The target is a phospholipid/glycerol acyltransferase domain-containing protein from Acidithiobacillaceae.

Target sequence: MPGLLILVRPHTSLLDGLAVARELYRQGVGPAVFPVDPDYALHPVWRRLLNVFGKHYGGHEMIPLDAGSFMGLRKTLQILRDEKVVVVFPQGIGVDIPDRPDAPGARWLAMKSKCRVWNMRLDHQQWWPRVSGVRLSEGKHI

Starting minibinder sequence: DLEELLKSPEGKRFFFKLRRILLKDALEQSDGEESLEEFEEEADQLIVSSYKMFTKMGGTAKDFVDFLQ

Predicted starting complex, target first:
Amino acid sequence: MPGLLILVRPHTSLLDGLAVARELYRQGVGPAVFPVDPDYALHPVWRRLLNVFGKHYGGHEMIPLDAGSFMGLRKTLQILRDEKVVVVFPQGIGVDIPDRPDAPGARWLAMKSKCRVWNMRLDHQQWWPRVSGVRLSEGKHI
Amino acid sequence: DLEELLKSPEGKRFFFKLRRILLKDALEQSDGEESLEEFEEEADQLIVSSYKMFTKMGGTAKDFVDFLQ
């Protein structure tokens, strides 16, 4: 199966990973790899819950990897070249500005991997996030 | 805190569903030497901690069930 890069925006909730994992399970996509930000350790309960829940519902794997760092980007690229599905939050967590620009690594991953790209949109109108849409792209046009 | 979750039949069913999921995961990672009581205590502690964090974020018992089922 060819690799798939899933870019999820906006990222404003600790629950965003769970919402994506549930949506991927519902669509029959996976198992997916979720590189998890080092700040994830600030919420060890959510980390364990996310790992168990993702595994239970889709076989998803959460790995401690800062996909915004150079080493994290190179490891993420290798996972995509191993024909796996990878979920990345290109804006990082922390702000409610929906038009906040991506960190440059997302474009780099898309260009270097040459894999399919899904641009997944989250809706935070309710307390919990929901996937509201998916837009396909390829190459440098993420 | 947990009392609010366990008041309703739906909350009770979800609590035991989540407990079962957590026990299954713990048993799959175990070499079989830990007691079932130890796994049950760990699962219950994780559910309580998860629920407390959920309510600190502003979630209700219903929110907890709806999001995780």

All structures and effects described here are computed, and none has been confirmed by experiment.

The first design carries M57R in binder helix 3, where methionine rests against target W127 and forms a backbone hydrogen bond with it. With this mutation, contact with the target is predicted to weaken. No reliable binding pose emerges; a charged side chain may suit this aromatic surface less well than methionine.

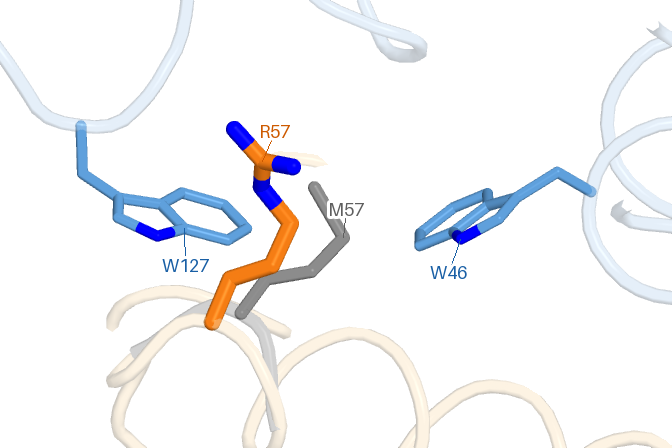
Binder M57R overlaid on the parent pose, with the old side chain gray, the new one orange, and target W46 and W127 blue. Each close-up shows one of several predicted models, with close polar atoms joined by dashes; the description keeps to bonds found in a majority of the models.

The next design combines K17V, L46F and F67R. In the parent sequence, K17 (helix 2) hydrogen-bonds to target Y57, L46 (helix 3) touches target V45 and R48, and F67 (helix 4) sits among target L15, L18, W128 and P129. Predicted affinity goes down, and the binder's placement is uncertain. Putting arginine into a hydrophobic pocket is a plausible cause, though the mutations are not separated.

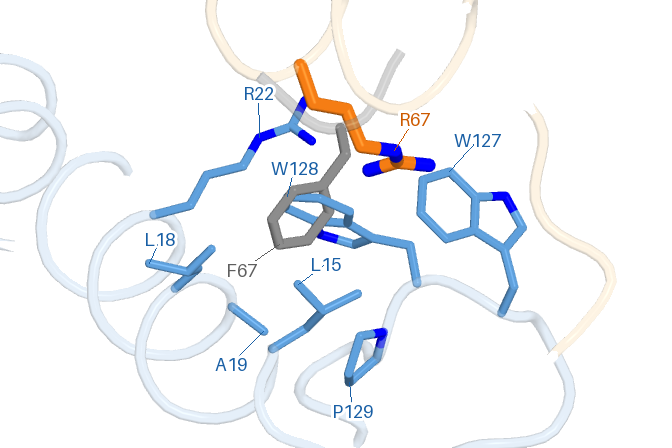
Binder F67R with target L15, L18, R22, W128 and P129.

E42D shortens an acidic helix 3 residue that has no consistent contact with the target. The change seems to do little to predicted binding, and the parent sequence is kept. The variant's pose is unresolved, but the result fits a side chain that contributes little in this background.

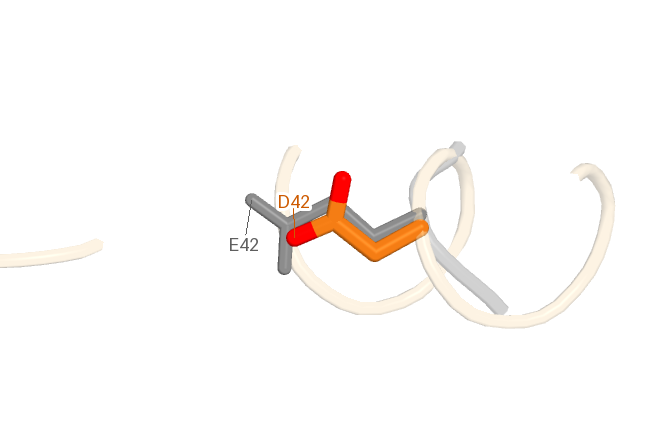
Binder E42D, with no target residue near enough to be drawn.

F54W and F67I replace two phenylalanines: F54 in helix 3, which meets target L15, W46 and W127, and F67 in its hydrophobic pocket. The computed verdict is detrimental, with no dependable pose. Both replacements are hydrophobic, so shape probably matters at one or both sites.

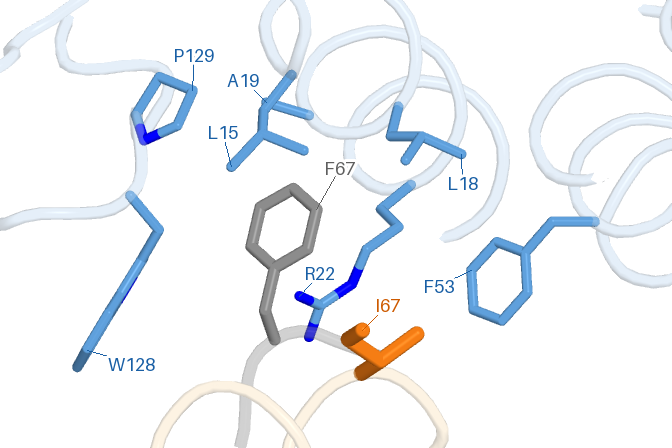
Binder F67I overlaid on the parent pose, near target L15, L18, W128 and P129.

D25H and M53E remove an acid from helix 2 and add one to helix 3. Binder D25 touches target V52 and forms a salt bridge with target K55, while binder M53 lies against target W46. The bottom line is improved predicted binding, and this design becomes the parent sequence.

H25 rests on target V52 and K55 without the salt bridge, and E53 reaches both target V45 and W46. Binder S50 gains contact with target L49, while binder K17 and D63 lose target Y57 and W128, respectively. A better fit along this target helix may explain the gain, which cannot be assigned to either mutation alone.

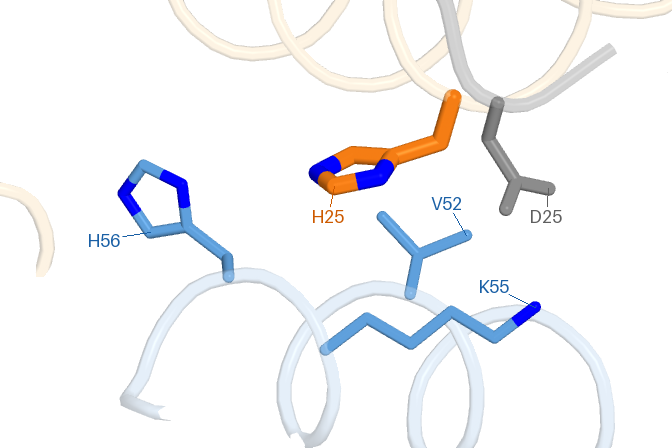
Binder D25H beside target V52, K55 and H56.

F54S substitutes a small polar residue for the ring that now contacts target W46, L49 and W127. Of the two sequences, the parent is predicted to be the better binder by far. The variant cannot be placed reliably, probably because serine leaves this hydrophobic patch uncovered.

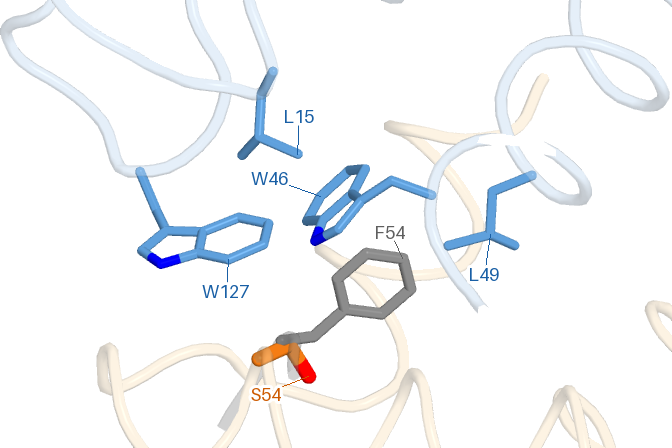
Binder F54S overlaid on the parent pose, with target L15, W46, L49 and W127.

M57Y and D63F introduce two rings. Binder M57 touches target L15 and W46 and keeps its backbone bond to target W127, which binder D63 also contacts from helix 4. When both are applied, modelled binding weakens sharply and no clear pose remains. The space around the target tryptophans may be too tight for one or both rings.

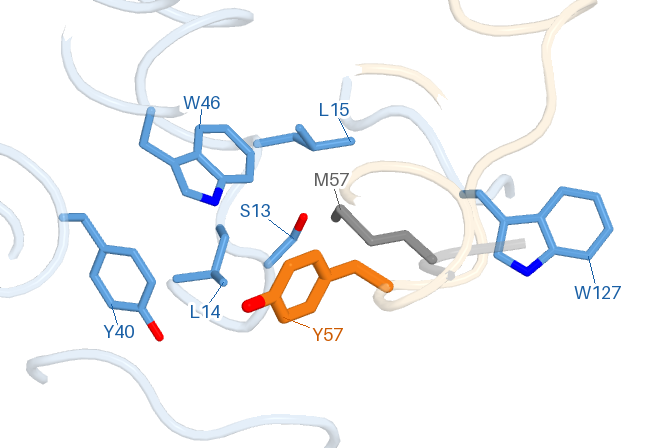
Binder M57Y near target S13, L15, W46 and W127.

L46M alters a leucine lying against target R48, and the accompanying G59S alters a loop glycine that grazes target W127. Predicted affinity drops steeply, leaving the new contacts undefined. Methionine may pack less firmly than leucine, or the loop may need the backbone freedom of glycine.

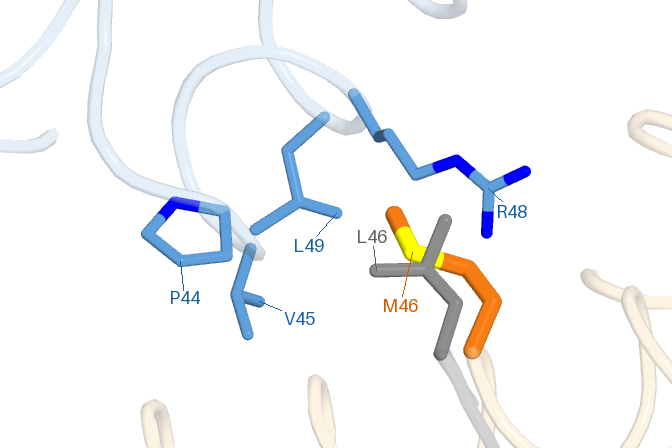
Binder L46M with target P44, V45, R48 and L49.

G59W and D63W place tryptophans at two binder positions bordering target W127. The pair seems to hurt predicted binding. No trustworthy pose shows the rings stacking, and their bulk may instead disturb the turn into helix 4.

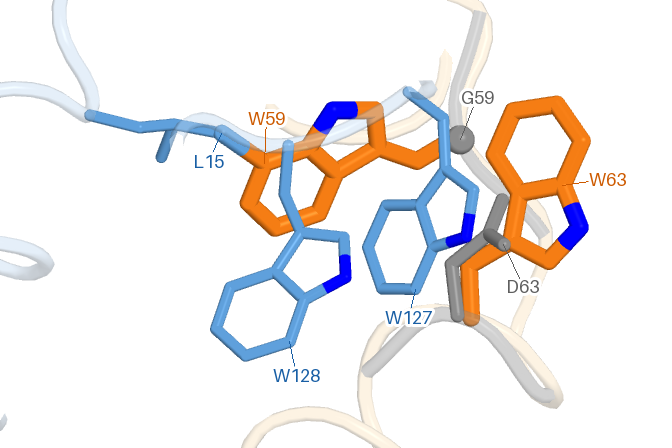
Binder G59W and D63W beside target L15, W127 and W128.

S50Y and F54R change successive turns of helix 3, where S50 touches target L49 and F54 covers target W46, L49 and W127. The prediction is strongly detrimental, and the pose is uncertain. As with F54S, loss of the phenylalanine is a likely cause, though tyrosine may also crowd the interface.

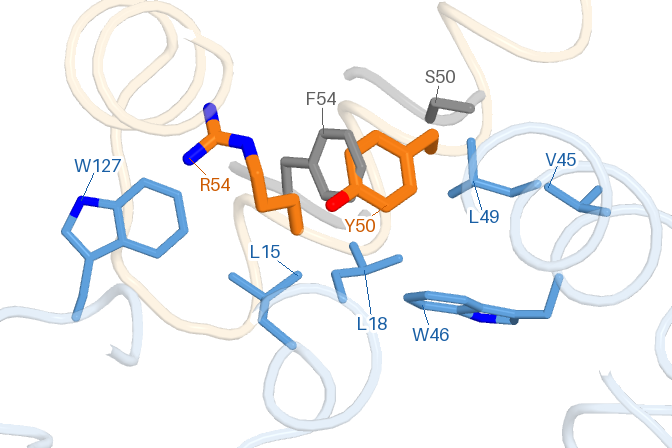
Binder S50Y and F54R facing target L15, V45, W46, L49 and W127.

S50F enlarges the serine next to target L49, while E53S trims the glutamate lying across target V45 and W46. The net result is poorer predicted binding, without a settled pose. Crowding at binder position 50 or lost reach at 53 could account for it.

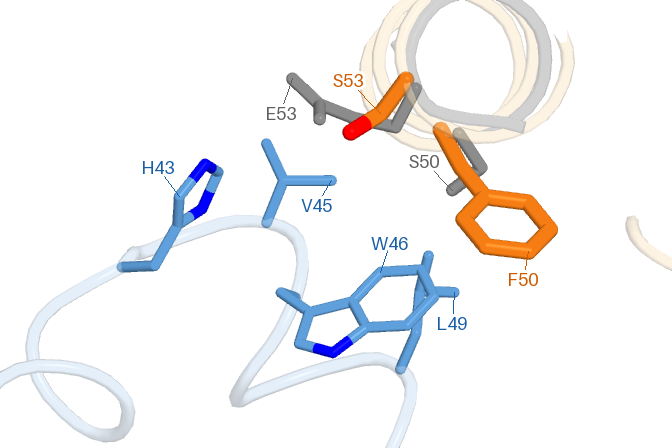
Binder S50F and E53S with target H43, V45, W46 and L49.

H25D, S50A and M57Q together alter the contacts with target V52 and K55, with L49, and with L15 and W46, respectively. Between parent sequence and variant, the parent is expected to bind better. The new contacts are unresolved; possible costs include undoing D25H, losing the serine hydroxyl, and setting a polar amide against hydrophobic residues.

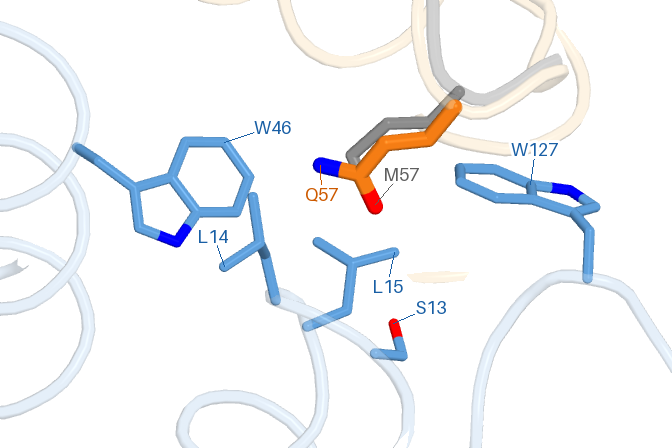
Binder M57Q near target S13, L15, W46 and W127.

G59I and D63Q return to the loop glycine and helix 4 aspartate beside target W127. With both in place, contact with the target is expected to weaken. The complex is poorly defined, but a branched residue may strain a loop suited to glycine, consistent with the earlier designs that replace G59.

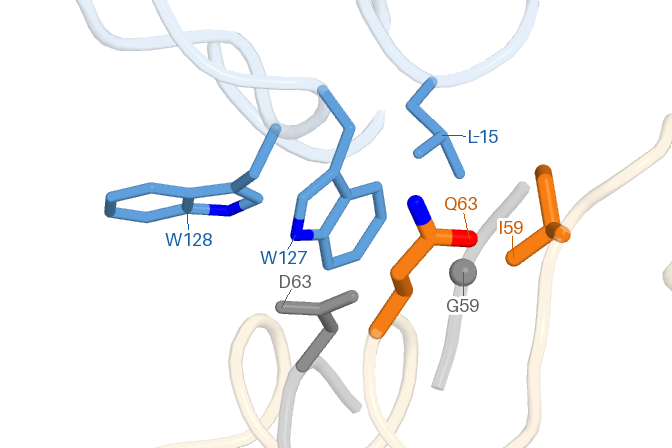
Binder D63Q and G59I beside target L15, W127 and W128.

K17F and L46F replace a lysine that no longer has a stable target contact and the leucine against target R48. Predicted affinity goes up, and both mutations are carried forward.

F17 meets target F53, and F46 spans target V45, R48 and L49. Binder I21 also gains target F53, and binder E42 forms a salt bridge with target R48. Target W127 now hydrogen-bonds to binder D63 instead of the M57 backbone. Broader nonpolar coverage of the target helix is the likely benefit. The earlier loss with L46F may therefore reflect its companion mutations or the different parent sequence.

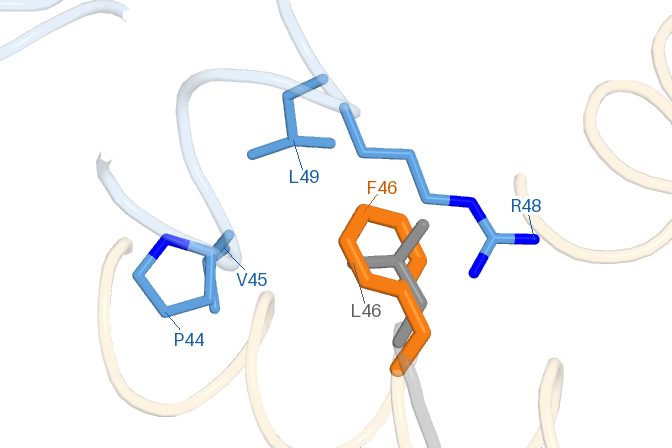
Binder L46F with target P44, V45, R48 and L49.

S49A removes a hydroxyl from a helix 3 residue that only brushes target V45. The change seems to help predicted binding and joins the parent sequence. A49 is just as marginal at the interface, so contacts do not explain the gain; alanine's preference for helices may contribute.

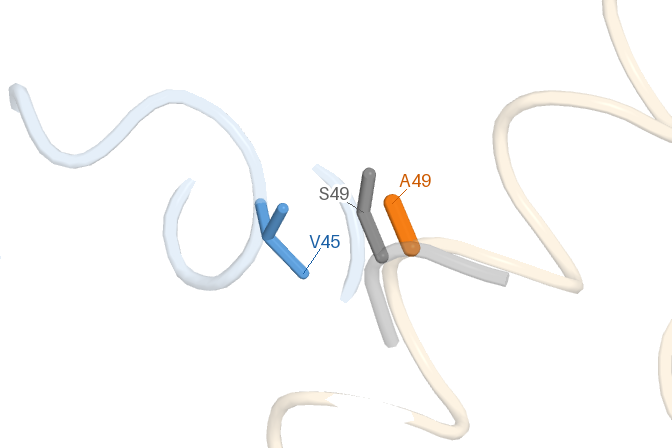
Binder S49A next to target V45.

L22V, E42D and D63Q span three helices. Binder L22 rests on target V52, binder E42 pairs with target R48, and binder D63 contacts target W127 and W128, hydrogen-bonding to the former. The computed verdict is beneficial, and all three are retained.

V22 only skims target R48 and V52, D42 keeps the salt bridge, and Q63 lies against both tryptophans without the hydrogen bond. These contacts offer no obvious explanation, although a neutral amide may be easier to bury there than a carboxylate. The result also points toward G59I as the liability in the earlier design containing D63Q.

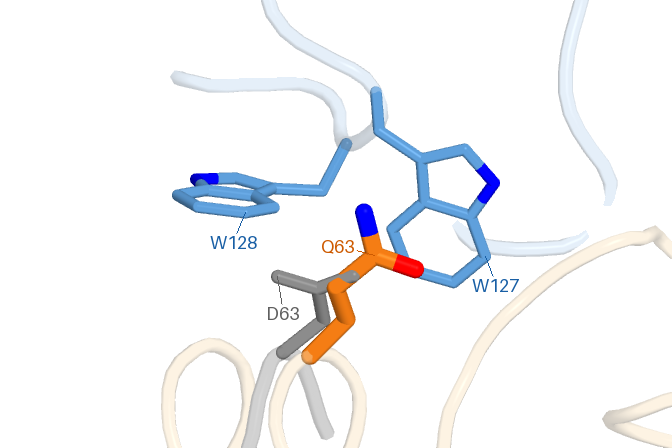
Binder D63Q beside target W127 and W128.

F46M and E53M put two methionines in helix 3. Binder F46 covers target V45, R48 and L49, while binder E53 now touches target H43, V45 and W46 and hydrogen-bonds to that tryptophan. The bottom line is much poorer predicted binding.

M46 keeps target R48 and L49 but loses V45, and M53 touches only target W46, with no hydrogen bond. Binder M57 also loses target W46, although binder Q29 gains target K55. Reduced coverage of target V45 and W46 probably drives the decline.

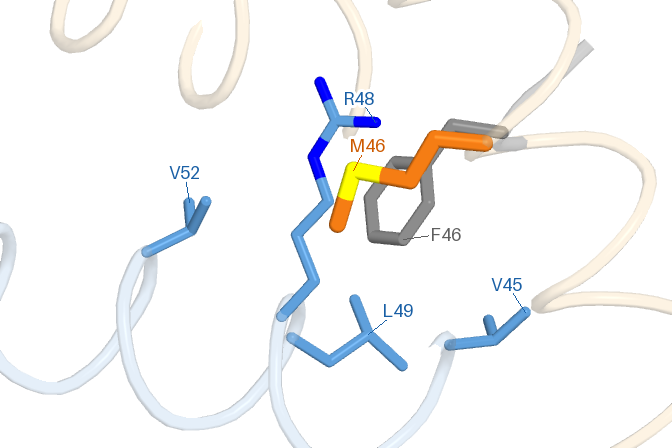
Binder F46M with target V45, R48, L49 and V52.

S50L and G58M enlarge the serine against target L49 and a loop glycine at the fringe of target W127. Of the two sequences, the parent is by far the stronger predicted binder. The variant has no reliable pose; leucine may overfill the gap between the helices, or methionine may distort the loop.

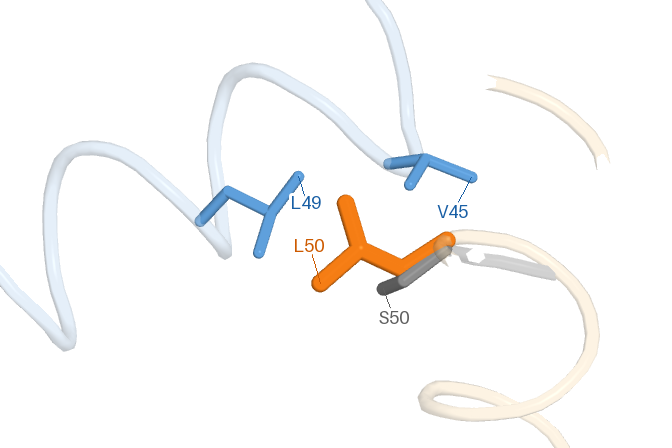
Binder S50L overlaid on the parent pose, near target V45 and L49.

F17I and F67S replace the ring against target F53 and the ring enclosed by target L15, L18, A19, W128 and P129. When they are applied, predicted binding weakens greatly and the placement becomes uncertain. Serine probably leaves the pocket unfilled, in line with the other designs lacking F67, though F17I may add to the loss.

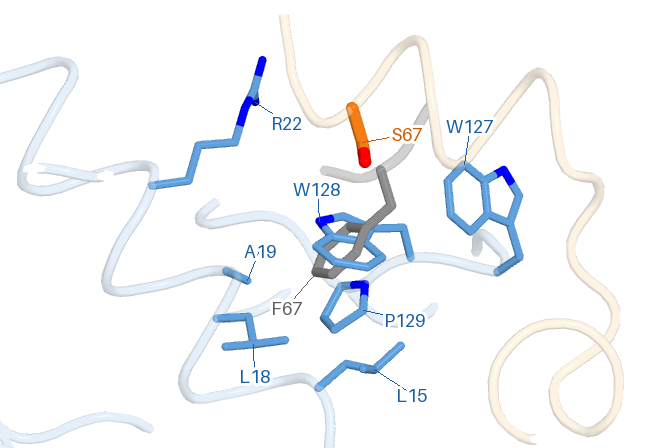
Binder F67S among target L15, L18, A19, W128 and P129.

The best design overall carries K17F, L22V, D25H, E42D, L46F, S49A, M53E and D63Q. It has a confidently modelled interface and is predicted to bind far better than the starting sequence.

Final sequence: DLEELLKSPEGKRFFFFLRRIVLKHALEQSDGEESLEEFEEDADQFIVASYKEFTKMGGTAKQFVDFLQ

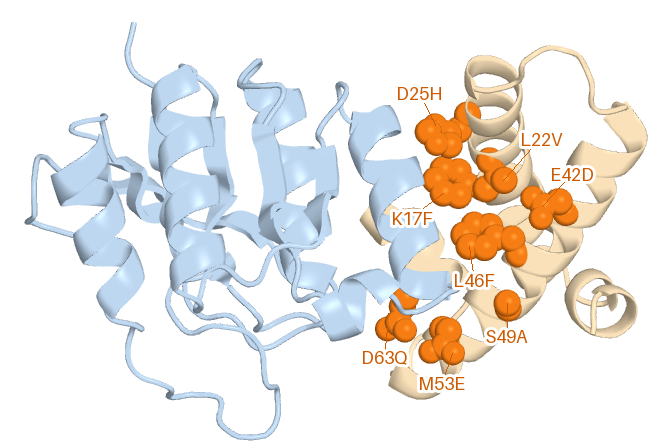
The final complex, with the target pale blue, the binder pale orange, and side chains that differ from the start as orange spheres.

The predictions favor a hydrophobic binder face built on phenylalanines: F17 against target F53, F46 across target V45, R48 and L49, F54 against target W127, and F67 in the pocket around target L15, L18 and W128. Binder M57 supplies a flexible nonpolar contact with target L15 and W46, and binder L18, I21 and L68 surround target F53. Among these, only F54 and M57 are tested by single mutations.

Around that core, the favored binder residues are polar: H25 against target K55, an acid at 42 for target R48, E53 hydrogen-bonding to target W46, and Q63 against target W127 and W128. Small residues fare best at the remaining tested sites, with valine tolerated at 22, alanine preferred at 49, and serine kept at 50 and glycine at 58 and 59. The predictions argue against polar or charged replacements at binder 54, 57 and 67. On evidence from combined mutations, they also disfavor methionine at 46, bulk at 50 or in the glycine loop, and aromatic rings at 63.